The binder covers a patch of helices, strands and loops on an N-acetyltransferase domain-containing protein from Paenibacillus. It is a helical minibinder of 69 residues.

Target: MQTALQYTIRLMTTEEEASSIRDFFLSRDSFDDQHYTPGEIEHFQYNPFVSLREPNYNFWYAVNEQNELIGACSVFENEQKTSGYNLDYIAVHKDYRKHGIASRLFDEMLDFVRLNGGRYVLAYTCDLPEYHSVQKLFIKRGFVGVGHVPDYYYIGEGRLTFLKRM

Starting binder: MSDKDIVKFVMKEAIHLNSLLKKDPKNKKAKKDLKAMLAILAEYEPFMTEYQKEGLQEIRDFYEEIMKQ

Computed backbone of the complex, before any changes:
Amino acid sequence: MQTALQYTIRLMTTEEEASSIRDFFLSRDSFDDQHYTPGEIEHFQYNPFVSLREPNYNFWYAVNEQNELIGACSVFENEQKTSGYNLDYIAVHKDYRKHGIASRLFDEMLDFVRLNGGRYVLAYTCDLPEYHSVQKLFIKRGFVGVGHVPDYYYIGEGRLTFLKRM
Amino acid sequence: MSDKDIVKFVMKEAIHLNSLLKKDPKNKKAKKDLKAMLAILAEYEPFMTEYQKEGLQEIRDFYEEIMKQ
Repeated sequence: MQTALQYTIRLMTTEEEASSIRDFFLSRDSFDDQHYTPGEIEHFQYNPFVSLREPNYNFWYAVNEQNELIGACSVFENEQKTSGYNLDYIAVHKDYRKHGIASRLFDEMLDFVRLNGGRYVLAYTCDLPEYHSVQKLFIKRGFVGVGHVPDYYYIGEGRLTFLKRM
Repeated sequence: MSDKDIVKFVMKEAIHLNSLLKKDPKNKKAKKDLKAMLAILAEYEPFMTEYQKEGLQEIRDFYEEIMKQ
């Protein structure tokens, strides 16, 4: 009988937690991208700390029994402050995938958006094959593709836009 | 801080505490803290959207249920 992975999901509330999420995002274990854009690097470095001072900008993270950070997800209200939300980032440590961690993080984020009166969630992902699992996660959660911008990140790396109305 | 900003901050905390209590309904500190957040939100209801009020009512209903235990 195979023992299931034990982990917990927490809301990030401290600068020490923010530092851990920053380090995870910047690590080689978080995303499957060999080259982050300059904008992504800036977001990974600062967004966890910025979110601590913003009421509708939240991070959640997953930790295993050894207190290792193995996943994180974040969401923020649109810049017009009209209760529309943007999925910021979601990543699961490469060695801990296929345990439902992304789904649980995603559901925690969706519950927050719903209970806080959010009207929709927009999510973006790359159109390359290694992002197909994230695209499937969105579709299973009722997101619908609403846009595609070829070459958005780099030549050959487009951006897909997904929308979930709440 | 505006009244709408106060609502957003307190709602964030209430939703977090609601999530904690769904996972551990016997958490005494979370029960106490959620009670305090709900009291603040009751004073600030005029500044909430109709969708936020629906979420608040769901949290209140859950809180009343766990307090019966």

All structures and binding effects here are computed by a model, not measured.

At the start, the binder's first helix runs past target Pro55, Asn58 and Leu11 and sets Ile15 against target Phe112, Leu115 and Asn116. Its third helix reaches target Arg114, Leu115 and Gly117. Every mutation is in the binder, and each mutant is made from and compared with the current lead, initially this design.

Q: Is the interaction likely to be reinforced by Tyr51 to Lys with Gln52 to Asn?

A: No, likely undermined. In the third helix, Tyr51 rests on target Gly117, and Gln52 grazes target residues 115 to 117. The mutant has no reliable pose. The added charge or the shorter amide could be responsible, and both mutations are dropped.

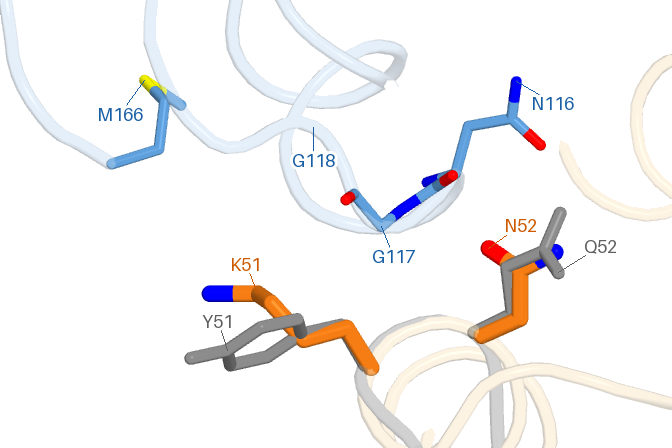
Tyr51 to Lys and Gln52 to Asn near target Asn116 and Gly117, with old side chains gray, new ones orange and target residues blue. Here and below, any dashes link polar atoms that lie close in one sampled model; only those that persist from model to model count as bonds in the text.

Q: Would a mutant with Lys12 to Arg and Asn18 to Tyr bind less well than the current lead?

A: No, it is predicted to bind better. In the first helix, Arg12 keeps lysine's hydrogen bond to target Asn58 and now lies against target Phe112. Tyr18 presses on target Leu115, which asparagine only brushed. Binder Lys22 also gains a salt bridge to target Asp111. Both larger side chains plausibly cover more nonpolar surface, though their shares cannot be separated here. Both are carried forward.

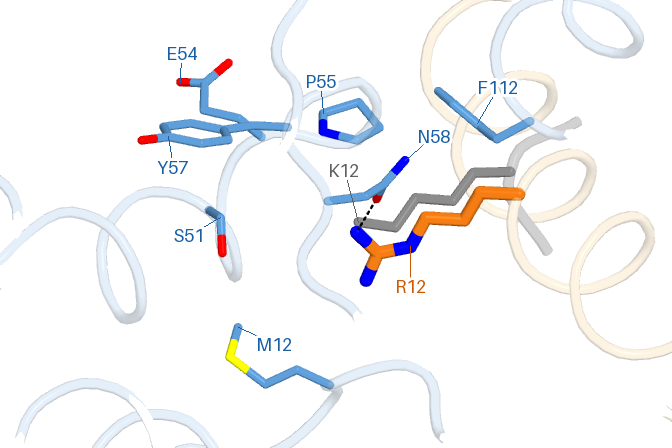
Lys12 to Arg, with target Ser51, Glu54, Pro55, Tyr57, Asn58 and Phe112.

Q: Does Glu58 to Arg increase predicted binding, decrease it or leave it unchanged?

A: It decreases it. Glu58, in the third helix, forms a salt bridge with target Arg114 and leans on target Leu115. The mutant cannot be placed with confidence, probably because an attractive pair becomes two positive charges. Glu58 stays.

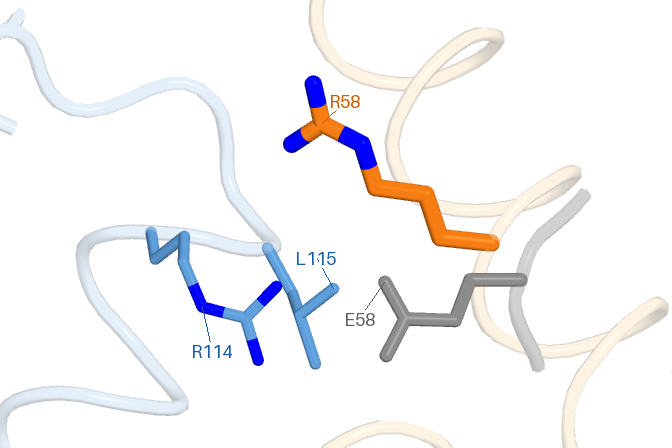
Glu58 to Arg, with target Arg114 and Leu115.

Q: Are His16 to Ala and Glu58 to Met likely to reinforce the interaction?

A: No, they are likely to undermine it severely. His16, in the first helix, touches target Arg10 and Leu11 and hydrogen-bonds to target Glu108. Alanine cannot make that bond, and methionine cannot replace the salt bridge to target Arg114. No dependable pose emerges to show which matters more, and neither is kept.

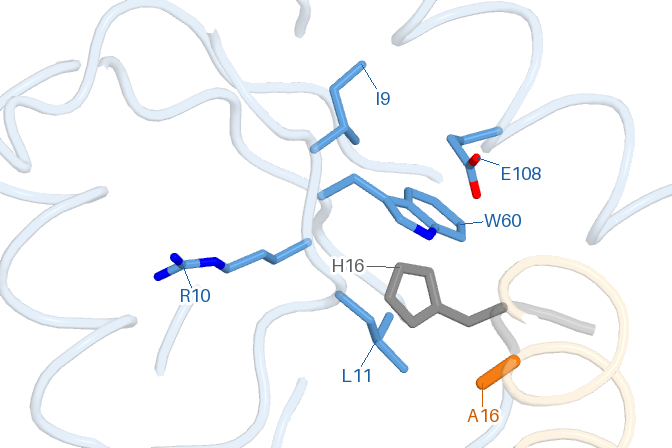
His16 to Ala, with target Arg10, Leu11 and Glu108.

Q: Would a mutant with Glu13 to Asp and Ile15 to Phe bind less well?

A: Yes, far less well, the model predicts. Glu13 only skims target Leu11, whereas Ile15 nestles against target Phe112, Leu115 and Asn116. A rigid ring may crowd that spot, and aspartate is less suited to a helix than glutamate. The mutant's pose is uncertain, so either could contribute. The lead stands.

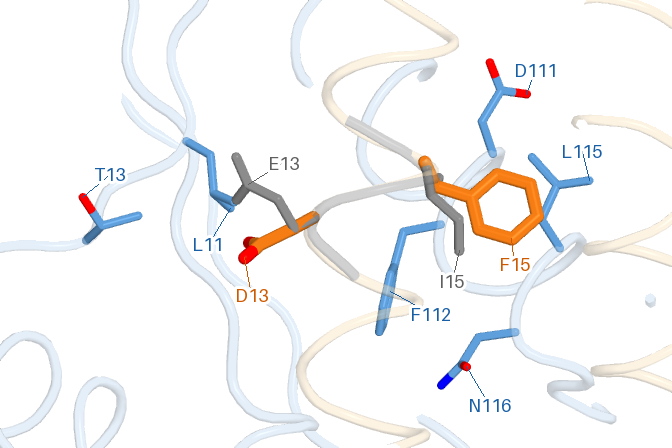
Glu13 to Asp and Ile15 to Phe, overlaid on the lead's pose, with target Leu11, Phe112, Leu115 and Asn116.

Q: How would you classify the effect of Lys32 to Ser with Gln57 to Glu?

A: Predicted binding is about unchanged. These positions, in the second and third helices, make no lasting target contact before or after. Binder His16 and Lys23 lose touch with target Arg10 and Arg104, respectively, at little apparent cost. The mutations are not kept.

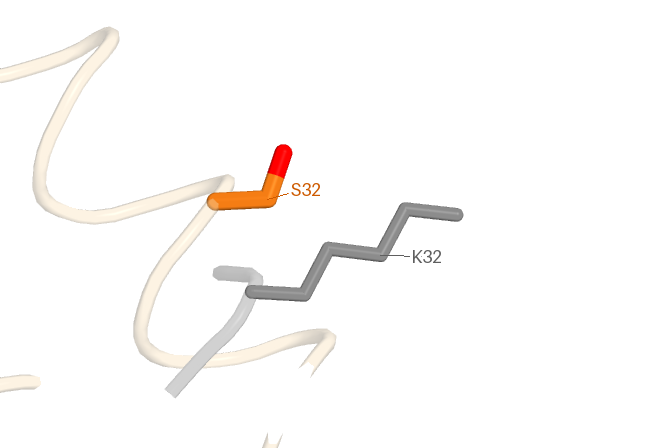
Lys32 to Ser, with no target residue close enough to draw.

Q: Is Glu50 to Ala likely to reinforce the interaction?

A: No, it is likely left much as is. Neither side chain engages the target from this third-helix position. Elsewhere, binder Ser19 gains a hydrogen bond to target Asp111, while binder Lys8 loses its salt bridge to target Glu77. Glu50 remains.

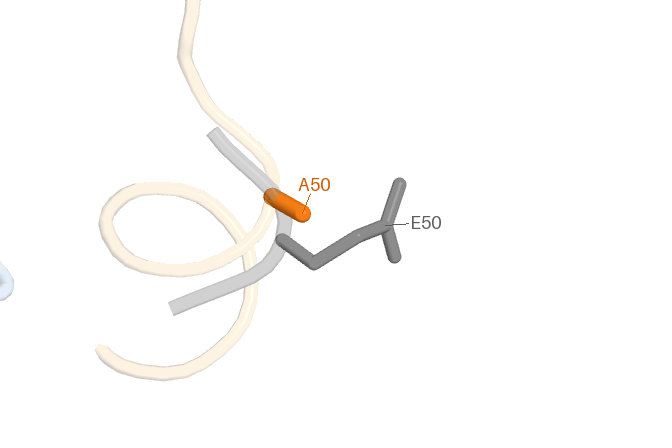
Glu50 to Ala, with no target residue near enough to show.

Q: Would the Tyr18 to Ile mutant bind less well?

A: Yes, it is expected to bind less well. Tyrosine lies on target Leu115, but isoleucine holds no steady contact, and the salt bridge from binder Lys22 to target Asp111 also goes. Being hydrophobic seems insufficient here without the ring's reach. Tyr18 is retained.

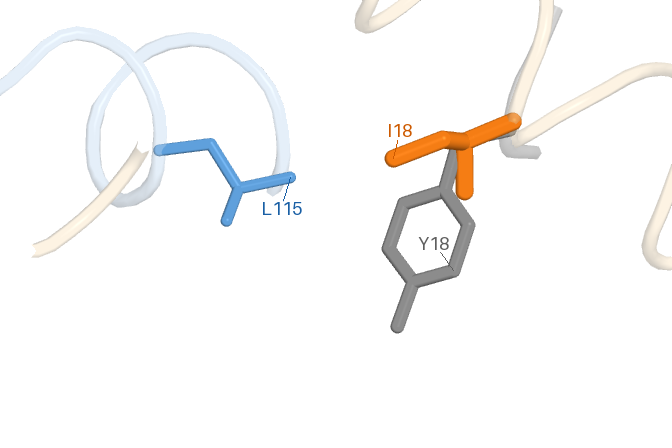
Tyr18 to Ile, with target Leu115.

Q: Is binding increased, decreased or unchanged by Met11 to Ser?

A: Decreased, in the model. Met11, in the first helix, lightly touches target Leu115 and Asn116, and serine grazes only the latter. Binder Gln52 loses its hydrogen bond and packing with target Asn116, suggesting that methionine helps support its neighbors. Met11 stays.

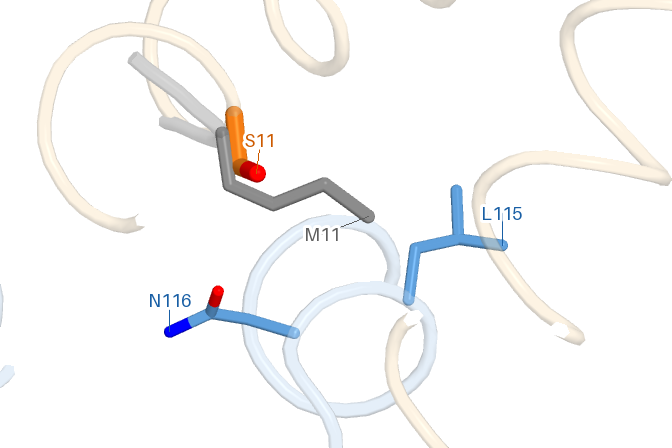
Met11 to Ser, with target Leu115 and Asn116.

Q: Are Gly55 to Val and Glu58 to Asp likely to reinforce the interaction?

A: No, they are likely to weaken it greatly. Binder Gly55, in the third helix, sits just against target Leu115, where valine may not fit. Aspartate keeps the negative charge but has less reach toward target Arg114. Without a trustworthy pose, both explanations are tentative, and the pair is dropped.

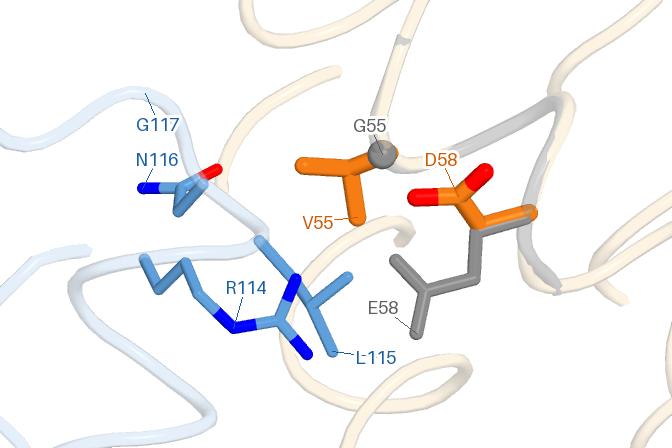
Gly55 to Val and Glu58 to Asp, overlaid on the lead's pose, with target Arg114 and Leu115.

Q: Would a mutant with Lys22 to Tyr and Gly55 to Val bind less well?

A: Yes, predicted binding is far weaker. Tyrosine cannot form the salt bridge that Lys22, in the first helix, makes with target Asp111, and the pose is again unresolved. Valine at binder position 55 is common to this mutant and the previous one, which makes crowding a suspect, though it is never tested alone. The lead is unchanged.

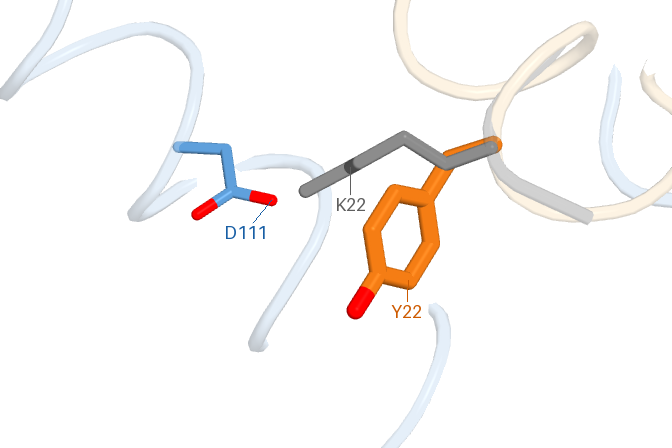
Lys22 to Tyr, overlaid on the lead's pose, with target Asp111.

Q: Do Met11 to Glu and Arg12 to Asn increase binding, decrease it or leave it unchanged?

A: They sharply decrease predicted binding. Glutamate brings a charge to methionine's place beside target Leu115, and asparagine may be too short to reach target Asn58 and Phe112 as Arg12 does. The model finds no convincing pose, and neither mutation is kept.

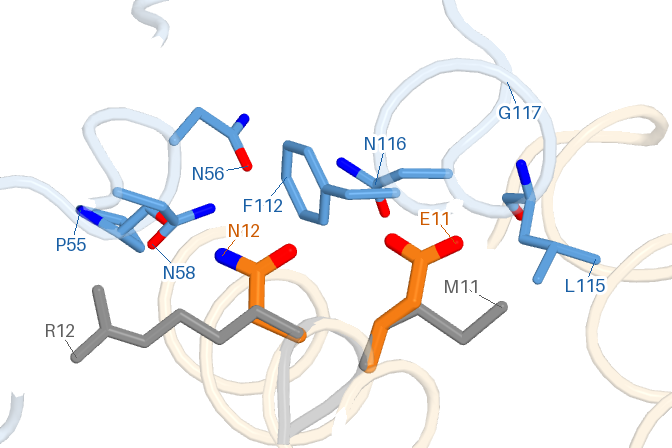
Met11 to Glu and Arg12 to Asn, overlaid on the lead's pose, with target Asn58, Phe112, Leu115 and Asn116.

Q: Is His16 to Asn likely to reinforce the interaction?

A: Yes, likely by a large margin. Asn16 stays against target Leu11 but gives up histidine's contact with target Arg10 and hydrogen bond to target Glu108. Binder Lys8 also loses its salt bridge. The contacts do not explain the gain, though a compact polar side chain may simply fit more easily. This mutant becomes the current lead.

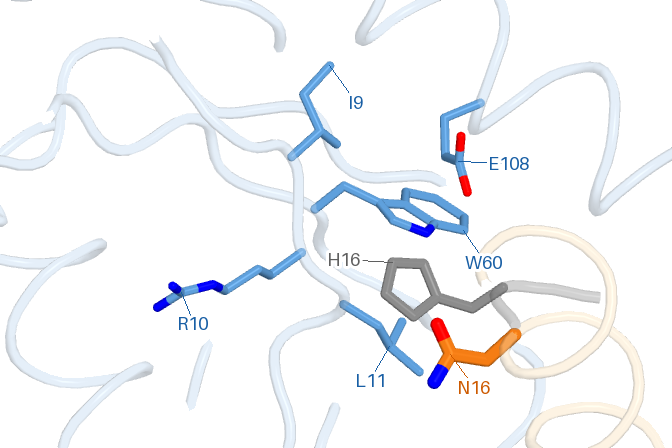
His16 to Asn, with target Arg10, Leu11 and Glu108.

Q: Would the Arg12 to Lys mutant bind less well?

A: Yes, less well by prediction. Arg12 now packs against target Leu11, Pro55, Asn58 and Phe112. Lysine keeps only the contact and hydrogen bond with Asn58, and a restored salt bridge from binder Lys8 does not make up for it. Since the charge is the same, arginine's broad, flat tip is probably what counts. Arg12 stays.

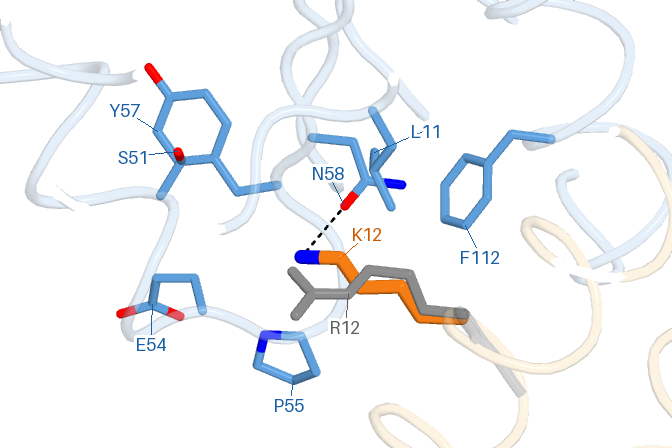
Arg12 to Lys, with target Leu11, Pro55, Asn58 and Phe112.

Q: How would you classify the effect of Met11 to Gln?

A: Predicted binding is greatly decreased. Gln11 gains a hydrogen bond to the backbone of target Leu115, but binder Gln52 loses its bond to target Asn116, and binder Arg12 comes off target Leu11. Together with the serine and glutamate mutants, this suggests that polar side chains suit the position poorly. Met11 is retained.

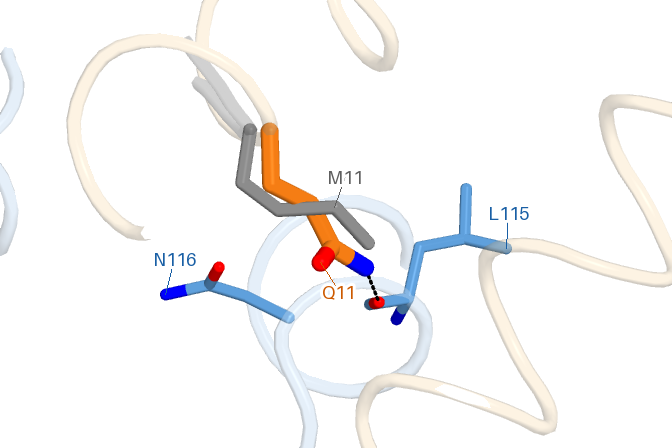
Met11 to Gln, with target Leu115 and Asn116.

Q: Is Tyr51 to Gly likely to reinforce the interaction?

A: Yes, likely reinforced. The ring's packing on target Gly117 gives way to faint contact with target Leu115 and Gly117, and binder Lys8 regains its salt bridge to target Glu77. Removing bulk may let the third helix settle more comfortably, which the earlier lysine would not have allowed, but the contacts leave the cause open. Gly51 joins the current lead.

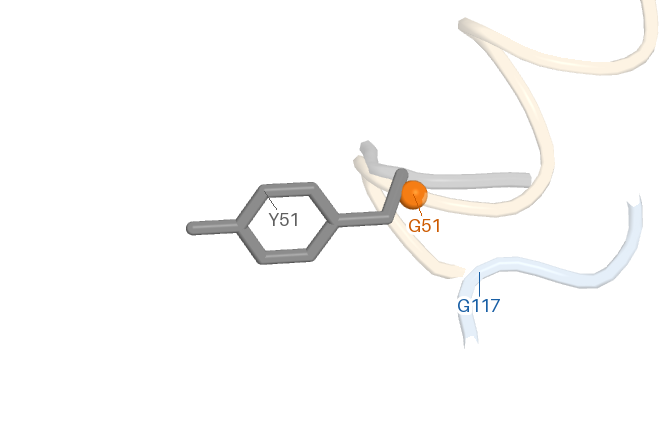
Tyr51 to Gly, with target Gly117.

Q: Would the Pro25 to Ser mutant bind less well?

A: No, it is expected to bind about as well. This loop position has no persistent target contact with either residue, so Pro25 stays.

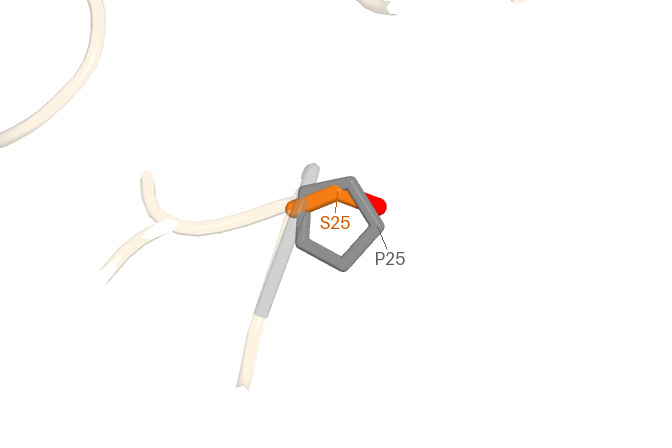
Pro25 to Ser, with no target residue within drawing range.

Q: Is binding increased, decreased or unchanged by Glu13 to Tyr?

A: Increased, according to the model. Glu13 has no stable contact in the current lead, whereas Tyr13 lies against target Leu11, a plausible nonpolar partner for its ring. Binder Phe9 now meets target Arg53, and binder Met11 packs on target Asn116. Binder Arg12 loses packing on target Asn58 but gains a hydrogen bond to the backbone of target Ser51. Tyr13 is carried forward.

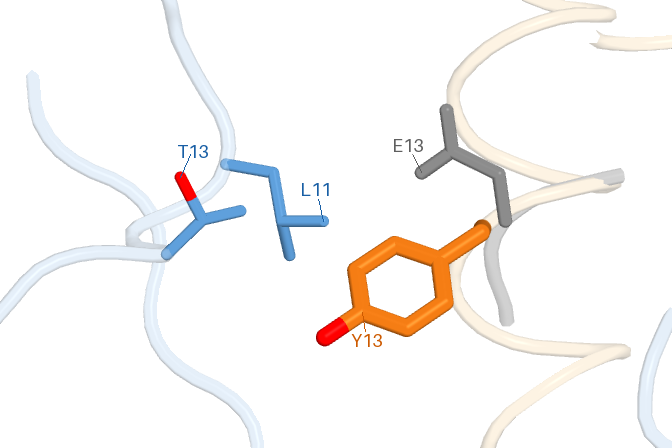
Glu13 to Tyr, with target Leu11 and Thr13.

This mutant is the best design overall, with a confidently modelled interface and far better predicted binding than the start. It carries Lys12 to Arg, Glu13 to Tyr, His16 to Asn, Asn18 to Tyr and Tyr51 to Gly.

Final binder: MSDKDIVKFVMRYAINLYSLLKKDPKNKKAKKDLKAMLAILAEYEPFMTEGQKEGLQEIRDFYEEIMKQ

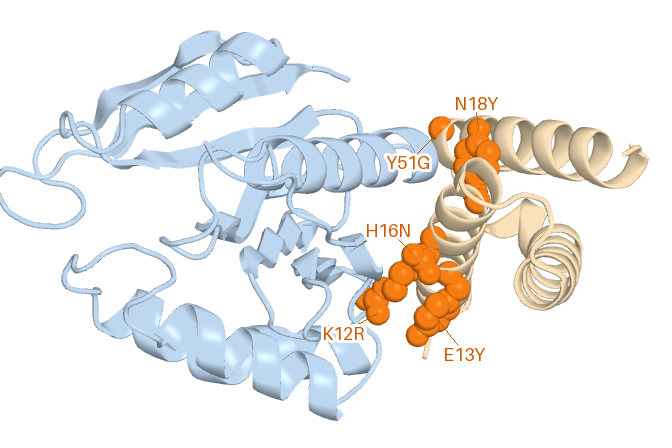
The final complex, with the target pale blue, the binder pale orange and the side chains that differ from the start as orange spheres.

The predictions favor a first helix that covers the target's nonpolar spots, with Phe9 on target Pro55, Tyr13 and a compact Asn16 on target Leu11, Ile15 on target Phe112 and Leu115, and Tyr18 on target Leu115. They favor nonpolar Met11 beside target Asn116, and arginine at binder position 12, where it hydrogen-bonds to target Asn58 and the backbone of target Ser51, Glu54 and Tyr57. In the third helix, they favor glycine at position 51 and keeping Gln52 for target Asn116 and Glu58 for target Arg114.

They argue against polar replacements for binder Met11, smaller side chains in place of Arg12 or Tyr18, and a positive charge facing target Arg114. Extra bulk at binder positions 15 and 55 is also suspect, though only from paired mutations. Changes away from the interface do little for predicted binding, and an added hydrogen bond or salt bridge does not by itself signal a better design.